# Designing a minibinder for the SCP2 sterol-binding domain-containing protein of Amphritea sp.

Target sequence: MSDTQAMFEEMVGRFSSSAANGLDAVFQYKLDEGDAYFAAISEGDCTLGKGEHDDPSVVLLMDNQTFSEVLSGEANGMQAFMSGKIRAEGDIMLATRLETLFPVG

Starting binder: MKKEEEELLSADAFSLKKAINNLIDYIHDVIEKFGDDDEELEEILSEAEEIKEKLVSSEGLDSDELEELIERYKDTFRKFIKEVRRRRQ

The predicted pose of the binder on its target:
Amino acid sequence: MSDTQAMFEEMVGRFSSSAANGLDAVFQYKLDEGDAYFAAISEGDCTLGKGEHDDPSVVLLMDNQTFSEVLSGEANGMQAFMSGKIRAEGDIMLATRLETLFPVG
Amino acid sequence: MKKEEEELLSADAFSLKKAINNLIDYIHDVIEKFGDDDEELEEILSEAEEIKEKLVSSEGLDSDELEELIERYKDTFRKFIKEVRRRRQ
Repeated sequence: MSDTQAMFEEMVGRFSSSAANGLDAVFQYKLDEGDAYFAAISEGDCTLGKGEHDDPSVVLLMDNQTFSEVLSGEANGMQAFMSGKIRAEGDIMLATRLETLFPVG
Repeated sequence: MKKEEEELLSADAFSLKKAINNLIDYIHDVIEKFGDDDEELEEILSEAEEIKEKLVSSEGLDSDELEELIERYKDTFRKFIKEVRRRRQ
């Protein structure tokens, strides 16, 4: 619980307001284990929420290992998407923007 | 030695089958949003389906053939993402 929340807090802390360029979107994350989290981007800010959002722009599904590896830069996010380790439902273009919105540290 | 190489190729083929099916689904979803008269997306779909057909209908793909299909898949996926990004801008 706290380890997963800490990873999402780190991801959101990496948020690039300049890369958002006026984006309004909700990125819903669903991992195989633990609570769901979402990142809500509006007016150049990003807010982390716990649970499931009522109207997400895109839902990202992956196991906890994949999330950890992409966050750490040990795995490439686009490669994980191409290989099916990350699935996207909804606006899949938003999944391709994650690397610029939340750069690896 | 050869048994280990065949397992690696089989694992790569299995991963590619999953990936190509996901890509085809994504392309269909985007075509539905932009309309089915989008020639660029239809060409990308056609290439993805050709890759899938070769992967499914071929028995005993050698490592060179599988690597070529993987590279075609990656190129097709990148073309798809580029077209989606262009239309969303």

All structures and binding effects here are computed rather than measured, and may be mistaken.

## Around the target's Met82 and Thr96

Suppose we make the change F77L in the starting binder, our template. Would that upgrade predicted binding?

Result: No, a downgrade. In binder helix 3, Phe77 rests against the target's Met78, Phe81 and Met82. With leucine, no reliable pose emerges, suggesting that this greasy patch favors a broad aromatic ring.

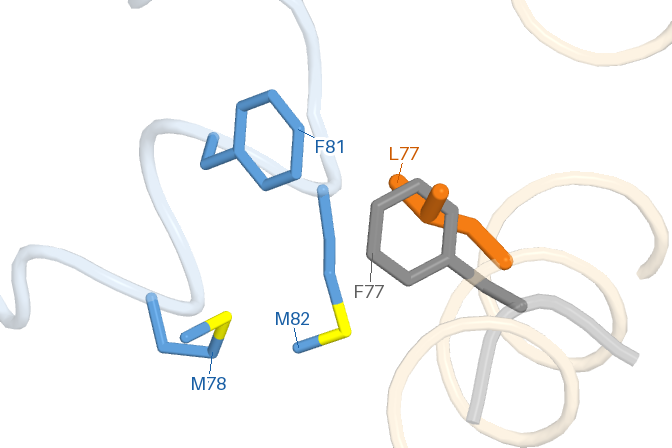
F77L beside target Met78, Phe81 and Met82, with the old side chain gray, the new one orange and target residues blue. These views use one predicted model apiece and draw its polar contacts as dashes; a bond that most other predictions lack is treated as absent in the text.

Does R85Q cost us any predicted binding?

Result: Yes, binding is lost. Arg85, in binder helix 3, only grazes the target's Thr96, yet the glutamine mutant has no dependable pose. So faint a contact does not explain the loss.

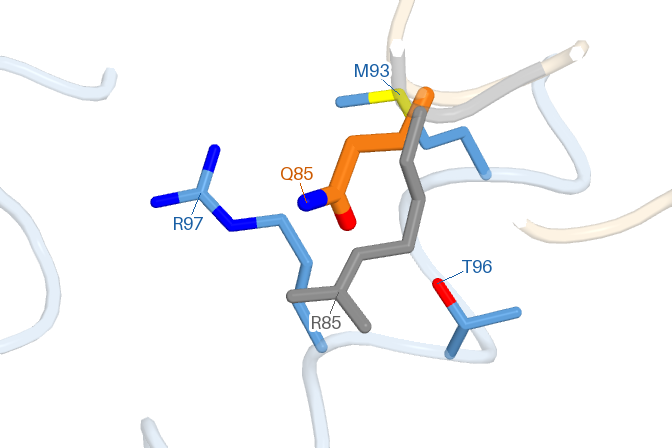
R85Q, overlaid on the earlier pose, near target Met93, Thr96 and Arg97.

Does A19T give better predicted affinity than the template has?

Result: Yes, far better, and the mutant becomes the template. Ala19, in binder helix 1, scarcely reaches the target's Met82 and Ser83, whereas threonine settles against Ser83. Binder Lys33 also gains a salt bridge to target Asp91 and contact with Met93, so the extra bulk may help seat the whole helix.

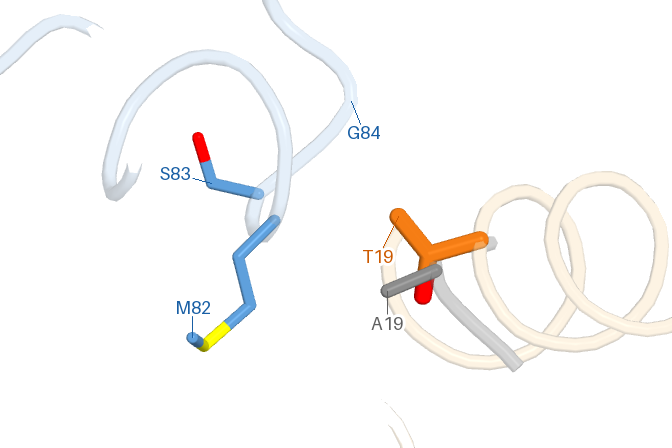
A19T near target Met82, Ser83 and Gly84.

In which direction is F77Y expected to shift affinity?

Result: Sharply downward. Binder Phe77 now lies against the target's Phe81 and Met82, and tyrosine leaves the pose uncertain. The only addition is a hydroxyl, which may crowd this nonpolar surface or lack a hydrogen-bond partner.

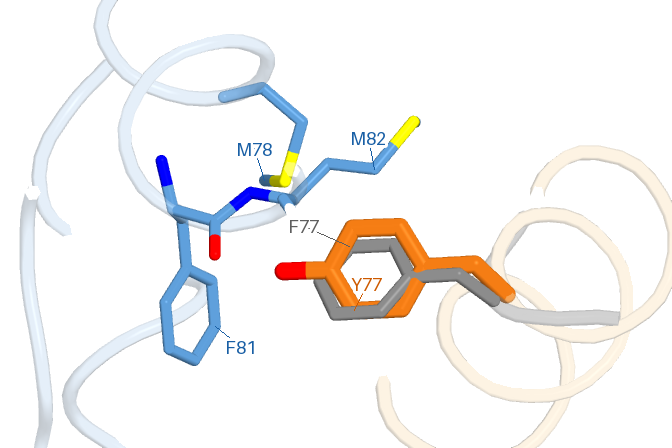
F77Y, overlaid on the earlier pose, near target Met78, Phe81 and Met82.

Is predicted binding lower or higher after I81W?

Result: Much higher, making this the new template. In binder helix 3, Ile81 touches the target's Met78 and Phe81. Tryptophan keeps both and extends to Thr96, probably covering the patch more fully. Binder Asn22 gains contact with target Arg87, and binder Phe77 with Met78, while binder Tyr26 trades target Phe81 for packing against Ala88.

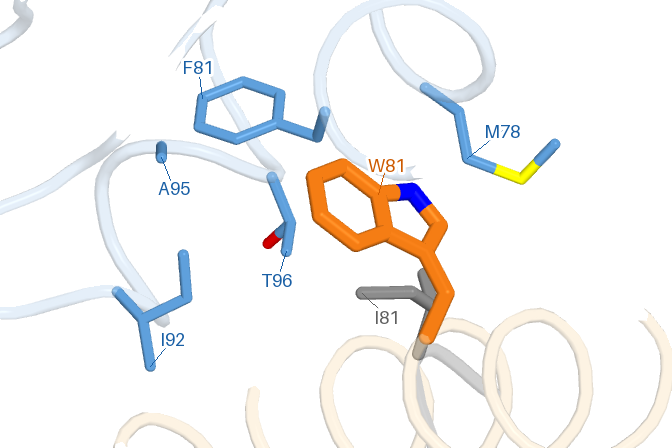
I81W among target Met78, Phe81, Ile92, Ala95 and Thr96.

With Trp81 in the binder, what is your verdict on F77Y: a help, a hindrance or neither?

Result: A large predicted hindrance. Binder Phe77 contacts the target's Met78, Phe81 and Met82, and tyrosine again yields no trustworthy pose. The hydroxyl seems unwelcome with either neighbour at binder position 81.

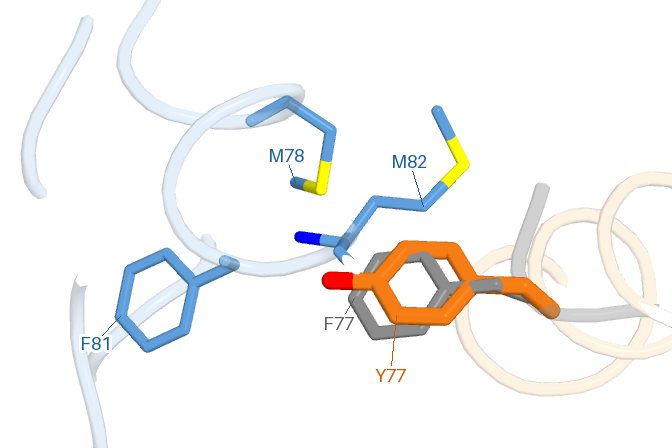
F77Y beside target Met78, Phe81 and Met82.

## From the target's Gly90 to Arg97

Suppose we swap in D29S. Would that upgrade predicted binding?

Result: No, more of a wash, so the template stands. Asp29, in binder helix 1, sits near the target's similarly negative Asp91. Serine removes that pairing and brushes Gly90 and Ile92, while binder Asn22 gains a hydrogen bond to target Arg87. The repulsion apparently costs little.

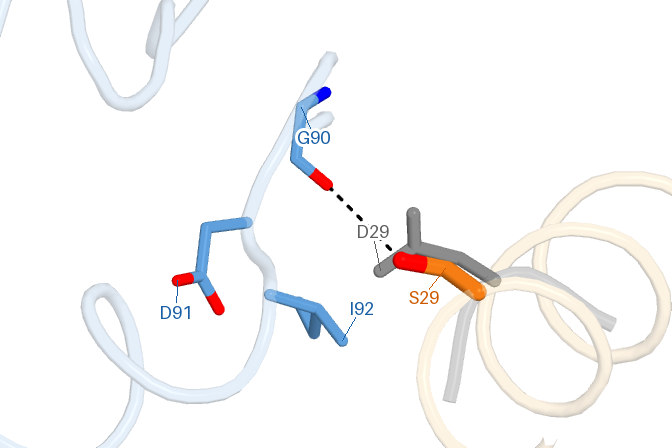
D29S near target Gly90, Asp91 and Ile92.

Do K33M and R88Q together cost any predicted binding?

Result: Yes, a great deal. In this template, binder Lys33 just reaches the target's Asp91, and binder Arg88, at the end of helix 3, leans on Met93 and the similarly positive Arg97. The mutant has no reliable pose. Losing the lysine's charge beside Asp91 could matter, but neither change is tested alone.

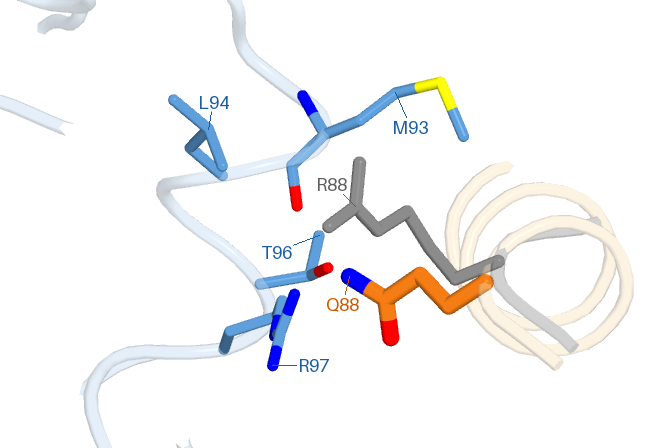
R88Q, overlaid on the earlier pose, near target Met93, Leu94, Thr96 and Arg97.

Do V30M and R88N together give better predicted affinity than the template has?

Result: Yes, better, and both are carried forward. In binder helix 1, Val30 hardly meets the target's Ile92 and Met93, while the longer methionine nestles against both. Binder Asn88 keeps the arginine's contacts with target Met93 and Arg97, removes the like-charge pairing, and hydrogen bonds to Thr96 and the Met93 backbone. Either change, or both, could supply the gain.

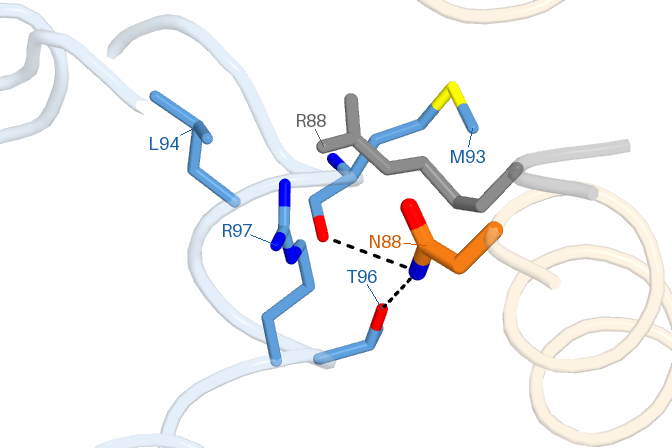
R88N near target Met93, Leu94, Thr96 and Arg97.

## The target's Arg87 and Glu99

In which direction is N22R expected to shift affinity?

Result: Downward. Asn22, in binder helix 1, lies against the target's Arg87 and hydrogen bonds to it. Arginine keeps the contact but replaces the bond with neighbouring positive charges. Repulsion is the likely cause, despite a new contact between binder Arg78 and target Met82.

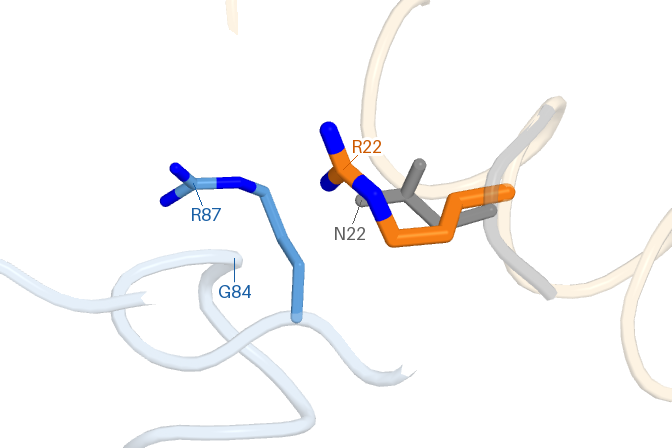
N22R near target Gly84 and Arg87.

Is predicted binding lower or higher after E5I with R85Q?

Result: Lower. Binder position 5, in helix 1, makes no lasting target contact with either side chain. Binder Arg85 forms a salt bridge with target Glu99 in the template, but the mutant docks differently, with Gln85 against target Phe81 and Arg87 and hydrogen bonded to the Ala88 backbone. The two changes' effects cannot be separated here.

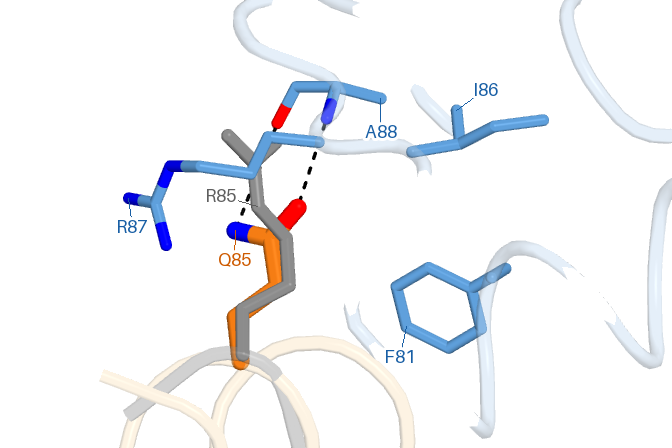
R85Q, with the old binder overlaid on the new pose, near target Phe81, Ile86, Arg87 and Ala88.

## The binder's aromatic face and its borders

What is your verdict on Y73H: a help, a hindrance or neither?

Result: A predicted hindrance. Tyr73, in binder helix 3, presses on the target's Met82 and hydrogen bonds to its backbone. Histidine keeps the packing but loses the bond, probably because it is shorter. Binder Lys33 also slips off target Met93.

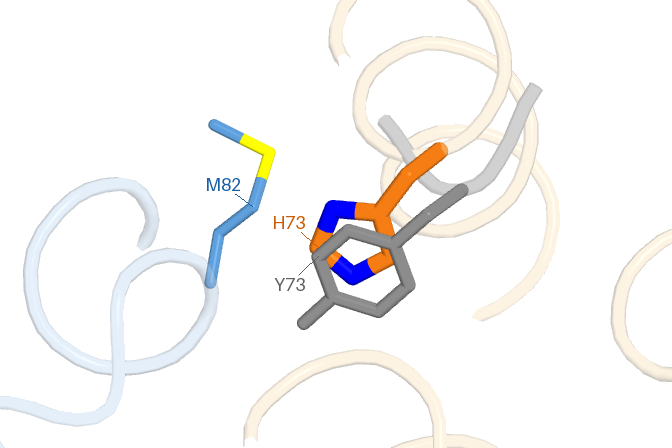
Y73H beside target Met82.

Suppose someone tries W81Y. Would that upgrade predicted binding?

Result: No, a downgrade. Tyrosine keeps the tryptophan's contacts with target Met78 and Thr96 but loses target Phe81. Since isoleucine misses Thr96, tryptophan's advantage may be that its double ring spans the whole patch.

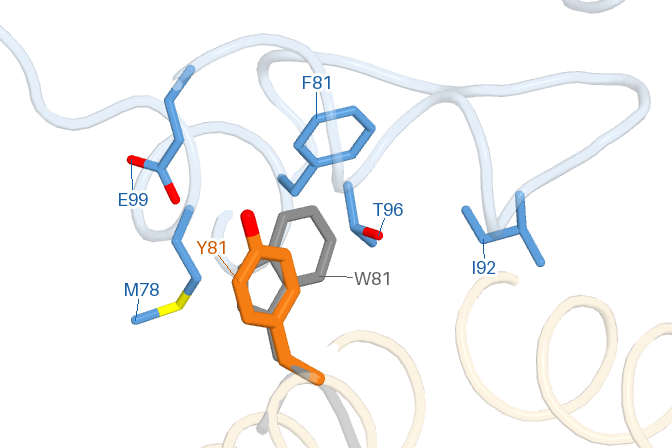
W81Y among target Met78, Phe81, Ile92, Thr96 and Glu99.

Does N22W cost any predicted binding?

Result: No cost; binding holds, though the template is kept. Tryptophan gives up the hydrogen bond to target Arg87 but lies against Arg87 and Gly84, while binder Thr19 leaves target Ser83. Ring packing may compensate, which fits the idea that charge, rather than size, is the trouble with arginine here.

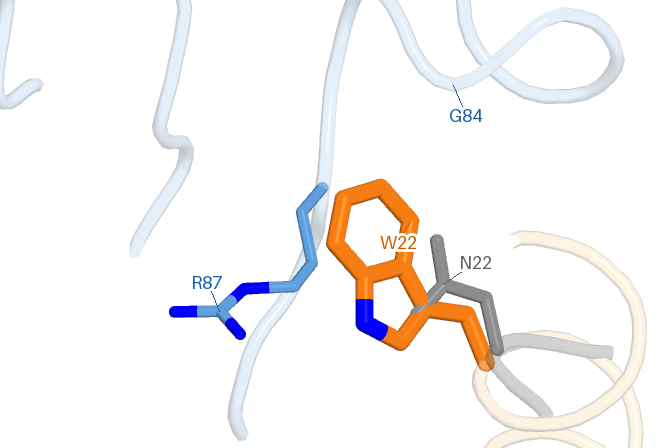
N22W near target Gly84 and Arg87.

Does Y26W give better predicted affinity than the template has?

Result: No, poorer. Tyr26, in binder helix 1, contacts the target's Ala88 and Ile92 and hydrogen bonds to the backbone of Ala88, a strand residue. Tryptophan does all of this too, so the contacts leave the decline unexplained.

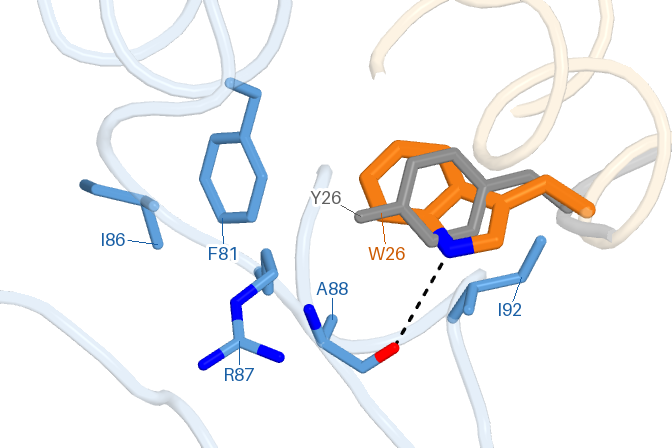
Y26W among target Phe81, Ile86, Arg87, Ala88 and Ile92.

In which direction is R85E expected to shift affinity?

Result: Neither; affinity is likely unchanged, and the template stays. Glutamate loses the salt bridge to target Glu99 and merely skims Thr96. That bridge therefore seems dispensable, and its loss is a poor explanation for the glutamine mutants.

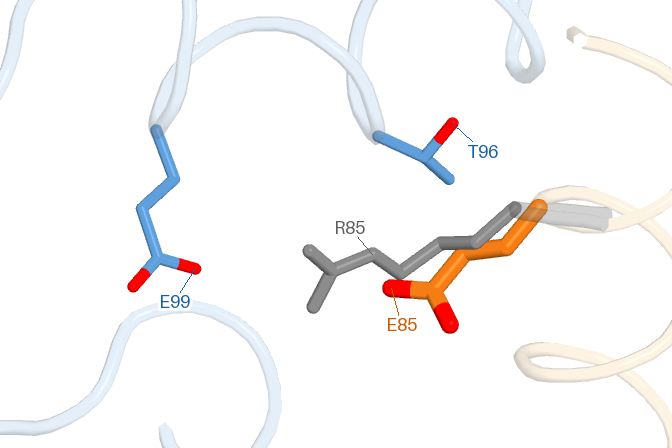
R85E near target Thr96 and Glu99.

Is predicted binding lower or higher after Y26I with K74L?

Result: Much lower. Binder Ile26 touches target Phe81 and Ile92 but loses Ala88 and its hydrogen bond. Leu74, in binder helix 3, meets target Met82 just as lysine does. The binder's N-terminal end gains contacts with target Gln79 and Met82, while its Thr19 and Lys33 leave target Ser83 and Met93. Losing tyrosine is a plausible cause, but K74L may contribute.

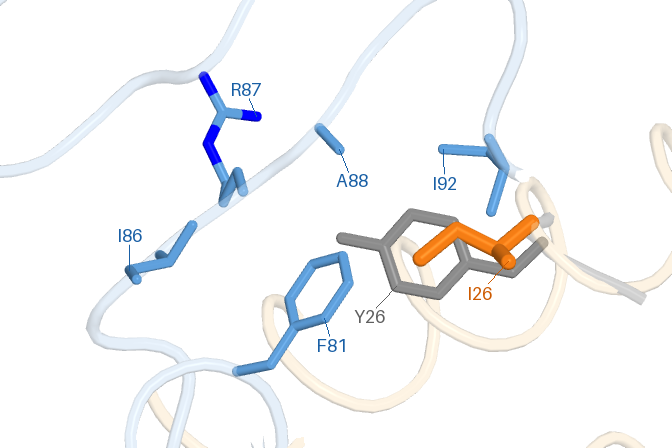
Y26I among target Phe81, Ile86, Arg87, Ala88 and Ile92.

And your verdict on Y26D: a help, a hindrance or neither?

Result: A large predicted hindrance. Aspartate retains target Ile92 but loses Ala88, and a short, charged side chain probably suits this nonpolar spot poorly. The salt bridges to target Asp91 and Glu99 vanish, as does binder Val84's contact with target Thr96. Binder Arg78 and Trp81 pick up target Met82 and Ile92, respectively, apparently without compensating.

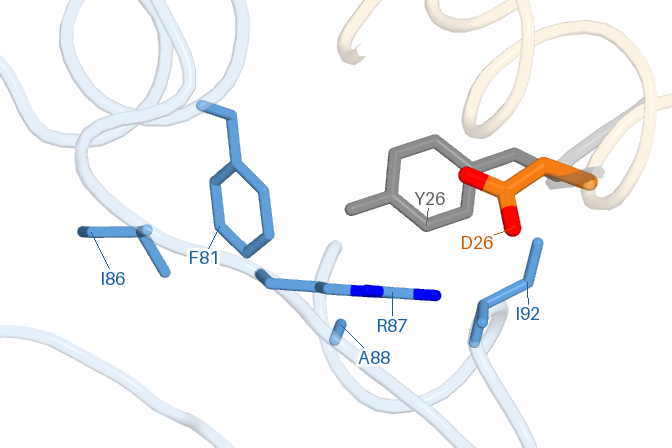
Y26D among target Phe81, Ile86, Arg87, Ala88 and Ile92.

Suppose we combine F77H and R85N. Would that upgrade predicted binding?

Result: No, a steep downgrade. The binder adopts another pose: position 77 leaves target Phe81 and Met82 for Thr96, and position 85 leaves Glu99 for Ile92. A polar ring failing here would fit the other changes to Phe77, although R85N may share the blame.

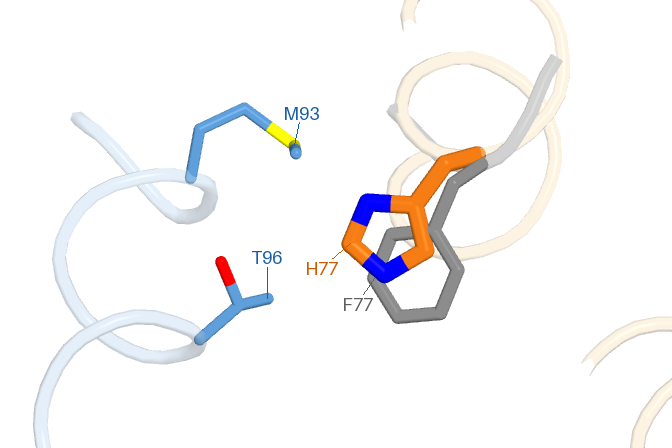
F77H, with the old binder overlaid on the new pose, near target Met93 and Thr96.

## What the target wants

The best design carries A19T, V30M, I81W and R88N. It has a confidently modelled interface and is predicted to bind far better than the starting binder.

Its sequence: MKKEEEELLSADAFSLKKTINNLIDYIHDMIEKFGDDDEELEEILSEAEEIKEKLVSSEGLDSDELEELIERYKDTFRKFWKEVRRRNQ

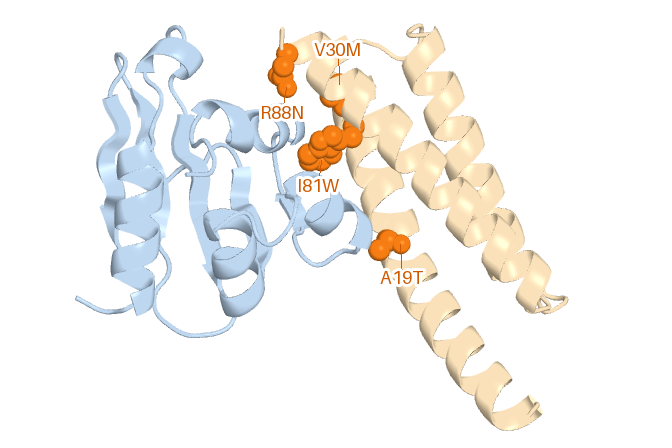
The final complex, with the target pale blue, the binder pale orange and changed side chains as orange spheres.

The predictions favor an aromatic core on the target's Met78, Phe81, Met82 and Ile92. The binder does best with phenylalanine at 77 and tryptophan at 81, flanked by tyrosines at 26 and 73 that hydrogen bond to the target backbone at Ala88 and Met82. Threonine at binder position 19 adds a snug contact with target Ser83.

Around target Ile92, Met93 and Thr96, they favor nonpolar Met30 and neutral, polar Asn88 in the binder, supported only as a pair. The binder's Phe34, Phe80 and Val84 also cover this surface, and its Asp25 and Lys33 pair with target Arg87 and Asp91, though none is tested alone.

The border is more forgiving: the binder tolerates Trp22, Ser29 or Glu85 without predicted gain. The predictions argue against arginine at binder position 22, glutamine at 85, a smaller or hydroxyl-bearing side chain at 77, and any of the tested replacements for Tyr26, Tyr73 or Trp81.